Nanobody design against a Nocardia MerR family regulator

The target is a MerR family transcriptional regulator from Nocardia, possibly a single domain of it.

Target sequence: MDDDMLFTIGALAERTGLTVKTIRFYSDKGIVPPTAHSPTGYRLYDADAAARLELVRTLRELGIGLSTVARCWRTRPL

Starting nanobody, numbered sequentially along the chain: QVQLVESGGGLVQAGGSLRLSCAASGLTSNVVLRGWFRQAPGKEREFVAAIFTGGRITYADSVKGRFTISRDNSKNTQYLQMNSLKPEDTAVYYCAAVEMSSGPDGRVTVYWGQGTQVTVSS

All structures and binding effects described here are computed predictions, not laboratory measurements.

What does Gly106→Arg in the nanobody's CDR3 do?

Prediction: Affinity is expected to stay about the same. Glycine only grazes target Arg15, whereas arginine forms a salt bridge with target Asp48 and rests against Ala51 and Leu78. Exposed salt bridges often barely repay the cost of shedding water, which may apply here. The starting nanobody remains the parent sequence, the one on which each design is built and judged.

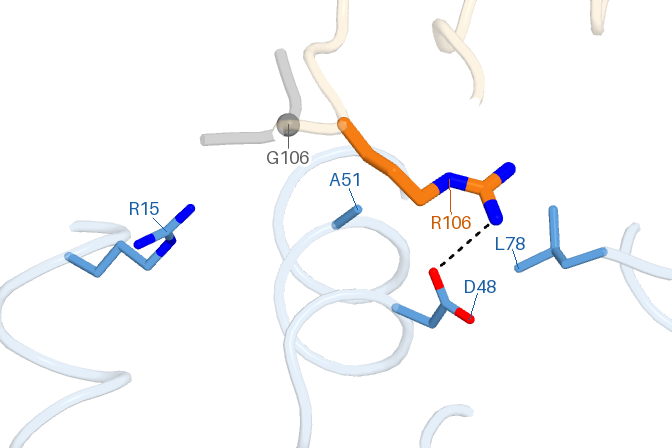
Gly106→Arg near target Arg15, Asp48, Ala51 and Leu78, with the old side chain gray, the new one orange and target residues blue. These views use one predicted model apiece and draw its polar contacts as dashes; the text counts only contacts that most of the models share.

What about Asp105→Ser next door?

Prediction: Modelled binding is essentially unchanged. Aspartate merely brushes target Arg15 and serine makes no lasting contact, so this charge seems to contribute little. The parent sequence stays.

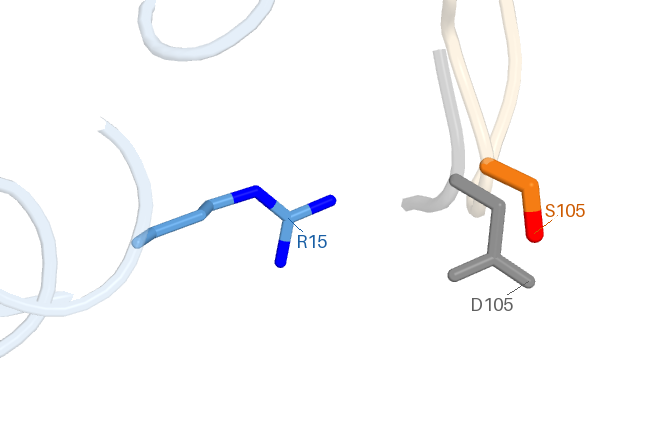
Asp105→Ser near target Arg15.

How does CDR2 respond to Phe52→Leu, Gly54→Tyr and Thr58→Ile together?

Prediction: The modelled interface deteriorates sharply, leaving no reliable pose. In the parent sequence, binder Phe52 lies against target Leu59, Thr68 and Cys72, binder Thr58 hydrogen-bonds to target Thr68, and Gly54 has no stable partner. Isoleucine cannot make that side-chain hydrogen bond, but any of the replacements could be responsible. None is kept.

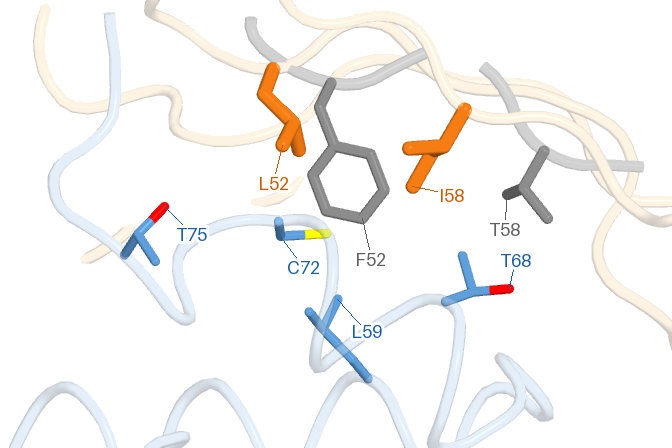
Phe52→Leu and Thr58→Ile with target Leu59, Thr68 and Cys72.

Suppose Gly54→Ser is combined with Asp105→Ile and Gly106→Tyr?

Prediction: This design is expected to reduce affinity and is set aside. Binder Ser54 gains a hydrogen bond to target Thr75. Binder Tyr106 settles against target Ala47 and Ala51, while Ile105 finds no partner. Only faint contacts with target Arg15 disappear, so the contacts do not explain the decline.

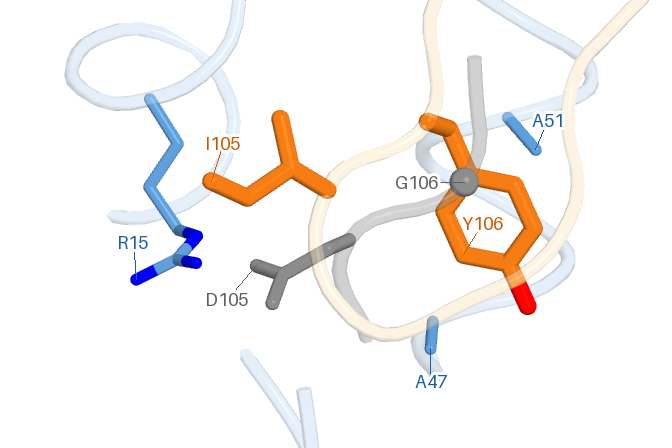
Gly106→Tyr and Asp105→Ile near target Arg15, Ala47 and Ala51.

What follows from Val32→Tyr in CDR1 with Gly103→Arg and Val108→Gly in CDR3?

Prediction: The combination is predicted to diminish binding greatly, and no dependable pose emerges. Both valines originally touch target Leu55, with Val108 also meeting target Glu54 and Thr58, while binder Gly103 skims target Asp3, Ala47 and Asp48. Removing one valine's side chain and enlarging the other may spoil the fit against this helix, though the arginine could also matter. The parent sequence stands.

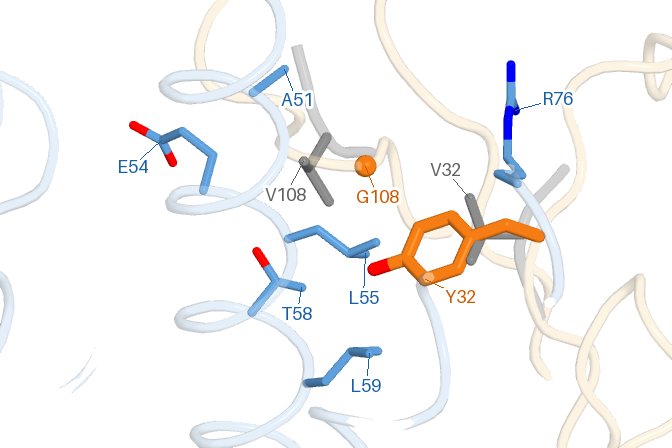
Val108→Gly and Val32→Tyr laid onto the earlier design's pose, near target Glu54, Leu55 and Thr58.

And if Val108→Gly comes with Pro104→Tyr and Gly106→Ala?

Prediction: The modelled interface deteriorates, so these are dropped. Binder Tyr104 retains proline's backbone hydrogen bond to target Arg15 but trades target Asp2 and Asp3 for Phe7, and binder Ala106 touches target Ala51. Binder Gly108 loses target Leu55 and hardly reaches Glu54 and Thr58. That lost packing is a plausible cause, although it is not isolated.

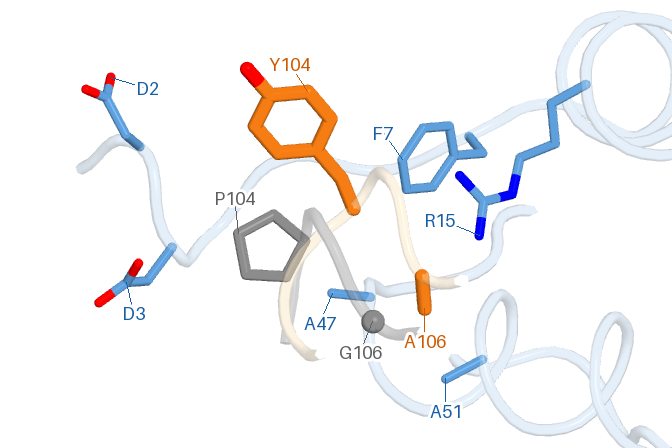
Pro104→Tyr and Gly106→Ala near target Asp3, Phe7, Arg15 and Ala51.

What happens with Val31→Thr and Leu33→Ala in CDR1, plus Ser102→Asn in CDR3?

Prediction: Expected affinity falls steeply, with no trustworthy pose, and the design is discarded. Binder Val31 has no regular contact to lose, Leu33 lightly touches target Leu59 and Ile64, and binder Ser102 grazes target Asp48. Such slight contacts explain little; perhaps these residues help shape the loops.

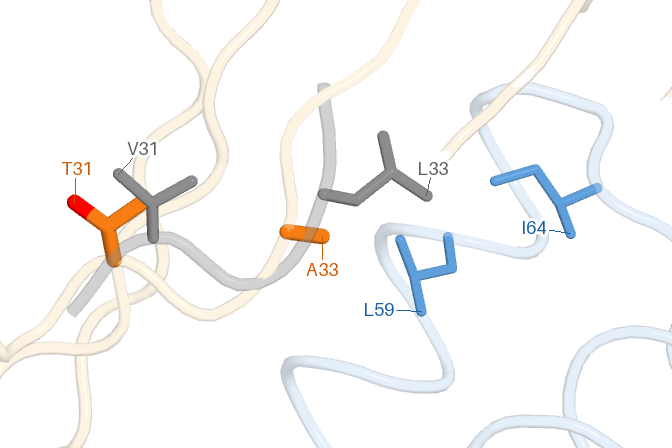
Leu33→Ala and Val31→Thr with target Leu59 and Ile64.

Does Ser29→Ala in CDR1 make a difference?

Prediction: Computed binding holds about level. Neither side chain engages the target consistently, so losing the hydroxyl probably costs little. The parent sequence is retained.

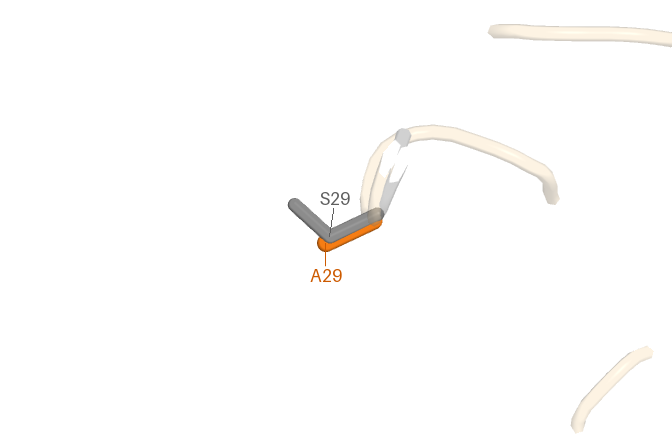
Ser29→Ala, with no target residue close enough to be drawn.

What does one extra carbon do, in Val108→Ile?

Prediction: The replacement is expected to reduce affinity and is not adopted. Isoleucine meets the same target residues as valine: Glu54, Leu55 and Thr58. With the partners unchanged, the likely inference is that valine already fills the space against this helix.

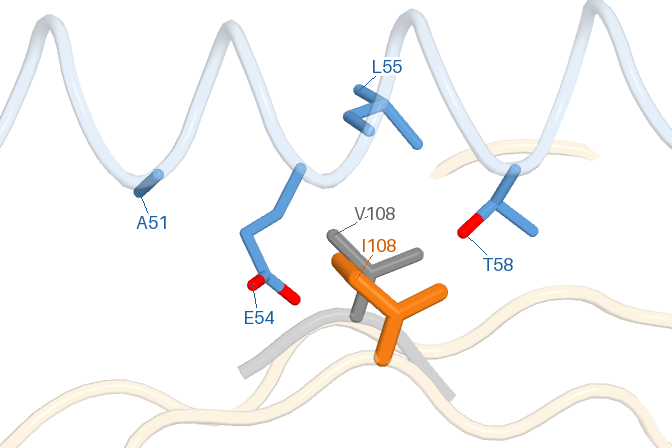
Val108→Ile against target Glu54, Leu55 and Thr58.

How do Val32→Ile, Arg56→Asn and Pro104→Ile fare together?

Prediction: Binding is predicted to remain much as it is. Binder Ile32 keeps valine's contact with target Leu55. In CDR2, Arg56 sits close to the similarly charged target Arg71, whereas Asn56 touches target Cys72 instead. Meanwhile, binder Ile104 loses the backbone hydrogen bond to target Arg15, and binder Phe52 leaves target Leu59. Gains and losses may cancel, and the parent sequence stays.

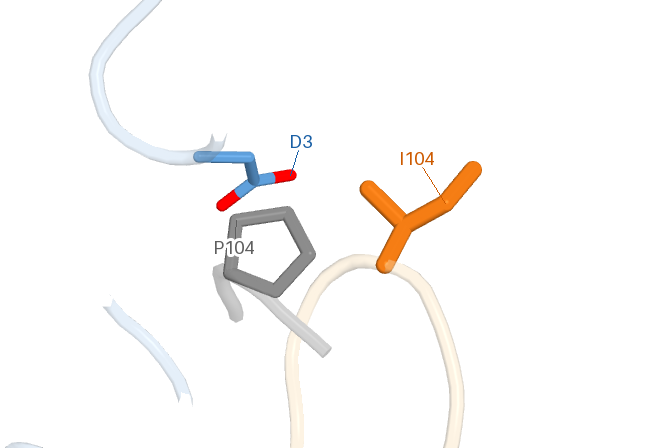
Pro104→Ile near target Asp3, with the old binder laid onto the new pose.

What of Val108→Leu?

Prediction: This replacement is predicted to diminish binding severely, with no credible pose, and is rejected. Leucine is longer than valine and branches farther from the backbone, so it may crowd target Glu54, Leu55 and Thr58. Hydrophobicity alone appears insufficient here.

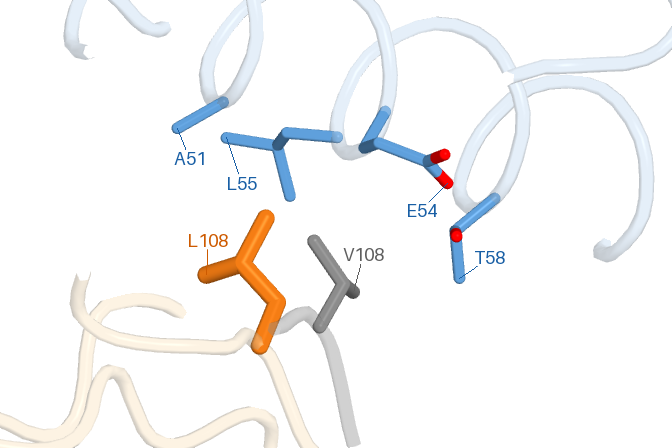
Val108→Leu laid onto the earlier design's pose, beside target Glu54, Leu55 and Thr58.

Where do Pro104→Ala, Gly106→Ser and Val110→Met, all in CDR3, lead?

Prediction: The modelled interface deteriorates badly, and the nanobody cannot be placed reliably. In the parent sequence, which stays, Pro104 meets target Asp2, Asp3 and Arg15, Gly106 grazes target Arg15, and Val110 just reaches target Thr58 and Leu62. Altered loop flexibility or methionine's length might be responsible, but the effects cannot be separated.

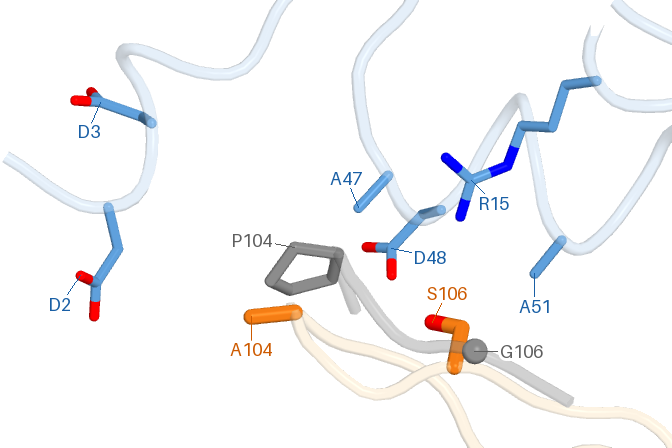
Pro104→Ala and Gly106→Ser near target Asp2, Asp3, Arg15 and Ala51.

Now consider Phe52→Tyr, Gly54→Arg and Pro104→Ser: what is the effect?

Prediction: A large loss of affinity is expected, without a convincing pose. Tyrosine adds a hydroxyl where binder Phe52 meets target Leu59, Thr68 and Cys72. Arginine adds bulk and charge at a position with no previous contact, and serine removes proline's rigidity. No single cause can be assigned, and nothing carries forward.

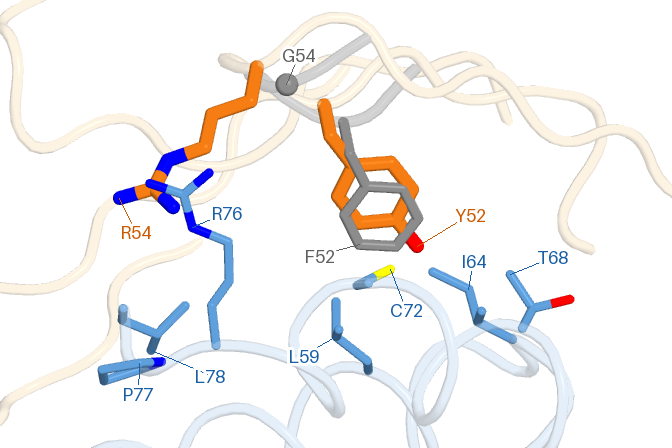
Phe52→Tyr and Gly54→Arg near target Leu59, Thr68, Cys72 and Arg76.

What does Arg56→Leu do by itself?

Prediction: It is expected to enhance affinity. Binder Arg56 holds a positive charge close to target Arg71. Leucine still lies against Arg71 and also reaches target Cys72, so the gain probably comes from removing repulsion while keeping nonpolar contact. This design becomes the parent sequence.

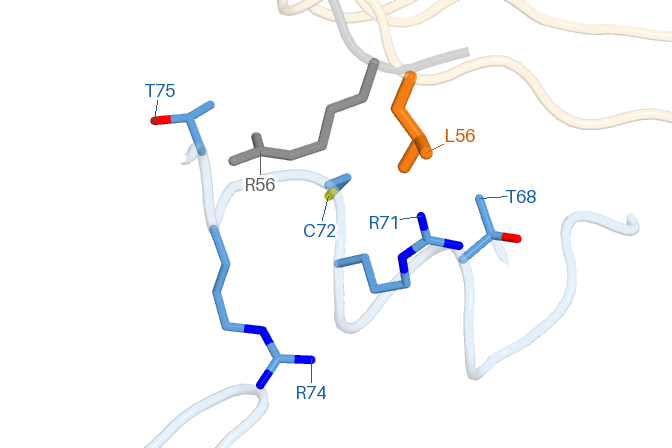
Arg56→Leu near target Thr68, Arg71 and Cys72.

With Leu56 in place, what comes of Phe52→Asn?

Prediction: The replacement is predicted to diminish binding substantially and is not kept. Binder Asn52 touches target Trp73 but gives up the ring's contacts with target Leu59, Thr68 and Cys72. In this setting, the lost packing apparently goes uncompensated.

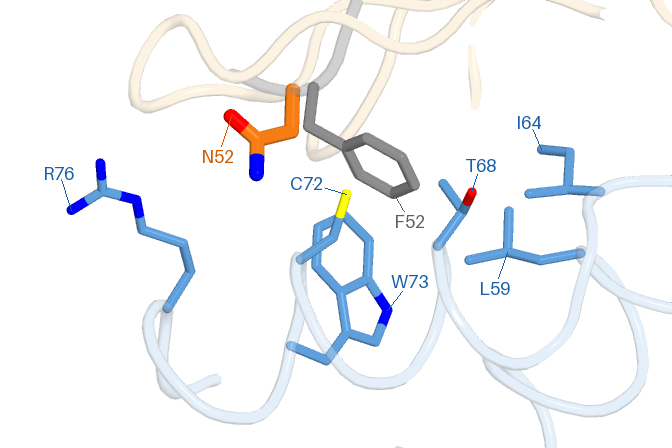
Phe52→Asn among target Leu59, Thr68, Cys72 and Trp73.

How does Gly106→Arg behave in this parent sequence?

Prediction: Expected affinity hardly moves. Glycine here skims target Glu54, while arginine again pairs with target Asp48 and touches Ala51. The salt bridge brings no clear predicted benefit in either background, and glycine stays.

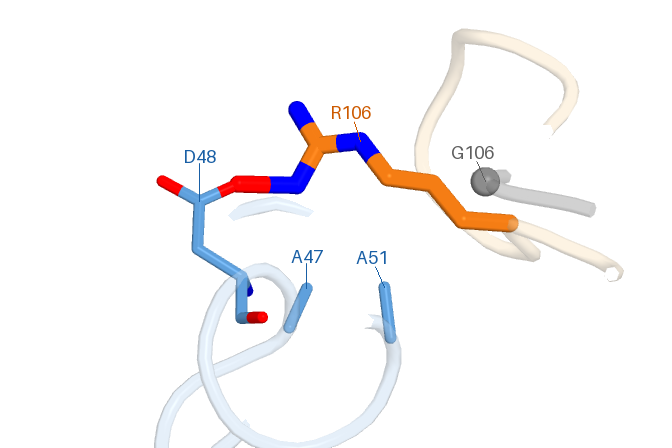
Gly106→Arg near target Ala47, Asp48 and Ala51.

What happens when CDR3 takes Met100→Gln?

Prediction: The modelled interface improves. Methionine rests on target Ala51 and Leu55. Glutamine gives up Leu55 but stays against Ala51 and hydrogen-bonds to its backbone. An amide of similar length may suit this spot because it adds a directional bond. Gln100 joins the parent sequence.

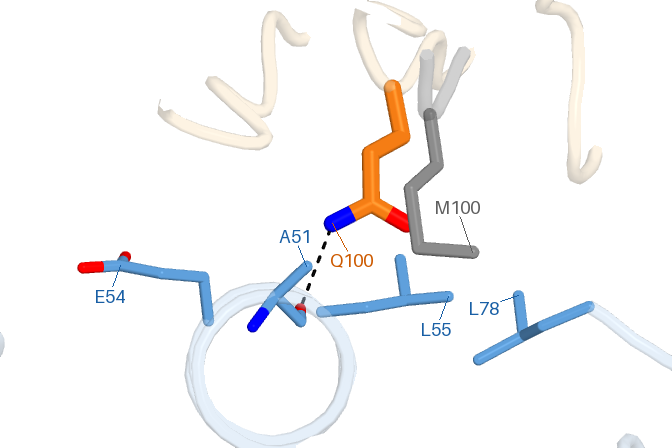
Met100→Gln near target Ala51, Glu54 and Leu55.

What is the result of combining Val32→Ile, Phe52→Glu and Leu56→Tyr?

Prediction: Together they are predicted to boost binding, and all three enter the parent sequence. Binder Ile32 keeps target Leu55 and adds Cys72 and Arg74. Binder Glu52 retains only target Cys72, but binder Tyr56 lies against target Thr68 and Arg71, and binder Val98 now meets target Leu59. Binder Gln100 also touches target Arg74, to which binder Ser101 makes a backbone hydrogen bond. Other residues thus cover the partners phenylalanine leaves, which may explain why its loss is tolerated here. No replacement can be credited individually.

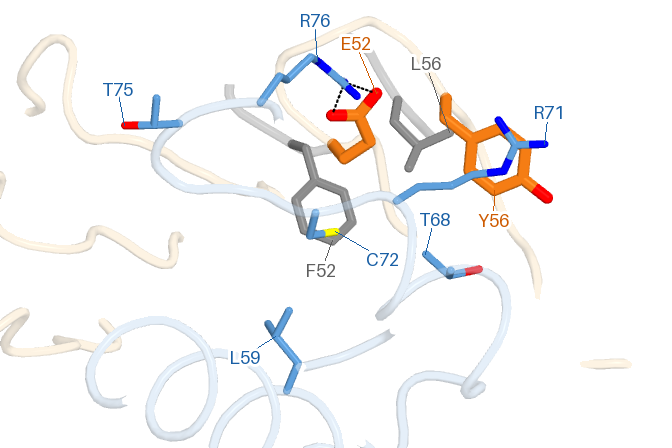
Leu56→Tyr and Phe52→Glu near target Leu59, Thr68, Arg71 and Cys72.

What about Ile32→Asn, Leu33→Asp and Ser102→Asn?

Prediction: The design is expected to reduce affinity drastically, yields no reliable pose and is dropped. In the parent sequence, Ile32 meets target Leu55, Cys72 and Arg74, Leu33 rests on target Ile64, and Ser102 brushes target Arg74. Polar groups probably suit those largely nonpolar CDR1 contacts poorly, though Asn102 may contribute too.

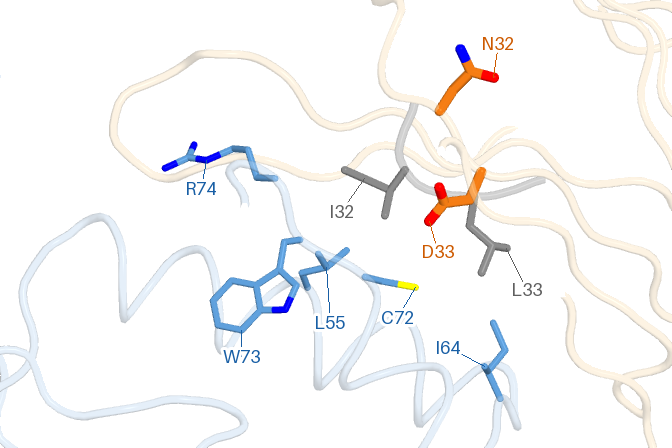
Ile32→Asn and Leu33→Asp laid onto the earlier design's pose, near target Leu55, Ile64, Cys72 and Arg74.

The best design overall carries Val32→Ile, Phe52→Glu, Arg56→Tyr and Met100→Gln. It is predicted to bind far better than the starting nanobody, with a confidently modelled interface.

Its sequence: QVQLVESGGGLVQAGGSLRLSCAASGLTSNVILRGWFRQAPGKEREFVAAIETGGYITYADSVKGRFTISRDNSKNTQYLQMNSLKPEDTAVYYCAAVEQSSGPDGRVTVYWGQGTQVTVSS

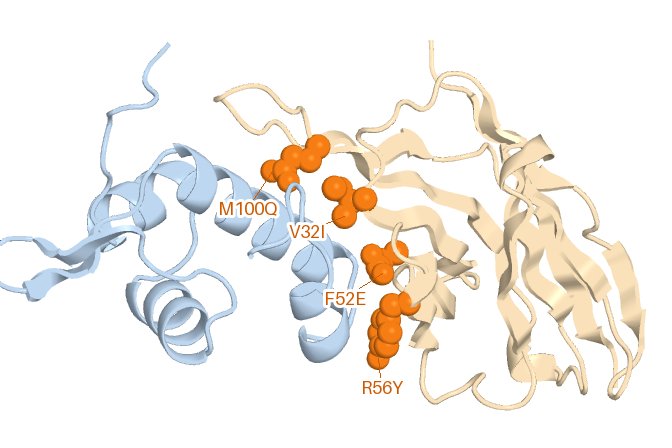
The whole final complex, with the target pale blue, the binder pale orange and side chains that differ from the start as orange spheres.

So what does this target want from a binder? The predictions favor nonpolar coverage of target Leu55, Leu59, Leu62 and Ile64. Binder Ile32, Leu33 and Val98 supply it, with Val110 and framework Phe37 and Trp112 on target Leu62, and framework Phe47 on target Gly63 and Ile64. At binder position 108 they favor valine, which fits against target Glu54, Leu55 and Thr58 better than isoleucine or leucine does.

Beside target Arg71, the models prefer an uncharged packing residue at binder position 56, such as leucine or, in combination, tyrosine. The best design's hydrogen bonds link binder Thr58 to target Thr68, binder Gln100 to the backbone of target Ala51, and binder Ser101 and Gly103 to target Arg74 through backbone groups.

The predictions argue against a positive charge at binder position 56, resizing Val108, and giving up Phe52 unless other residues cover its partners. Polar replacements at binder positions 32 and 33 look risky, though they are only tried together, and a salt bridge from position 106 offers no clear predicted gain.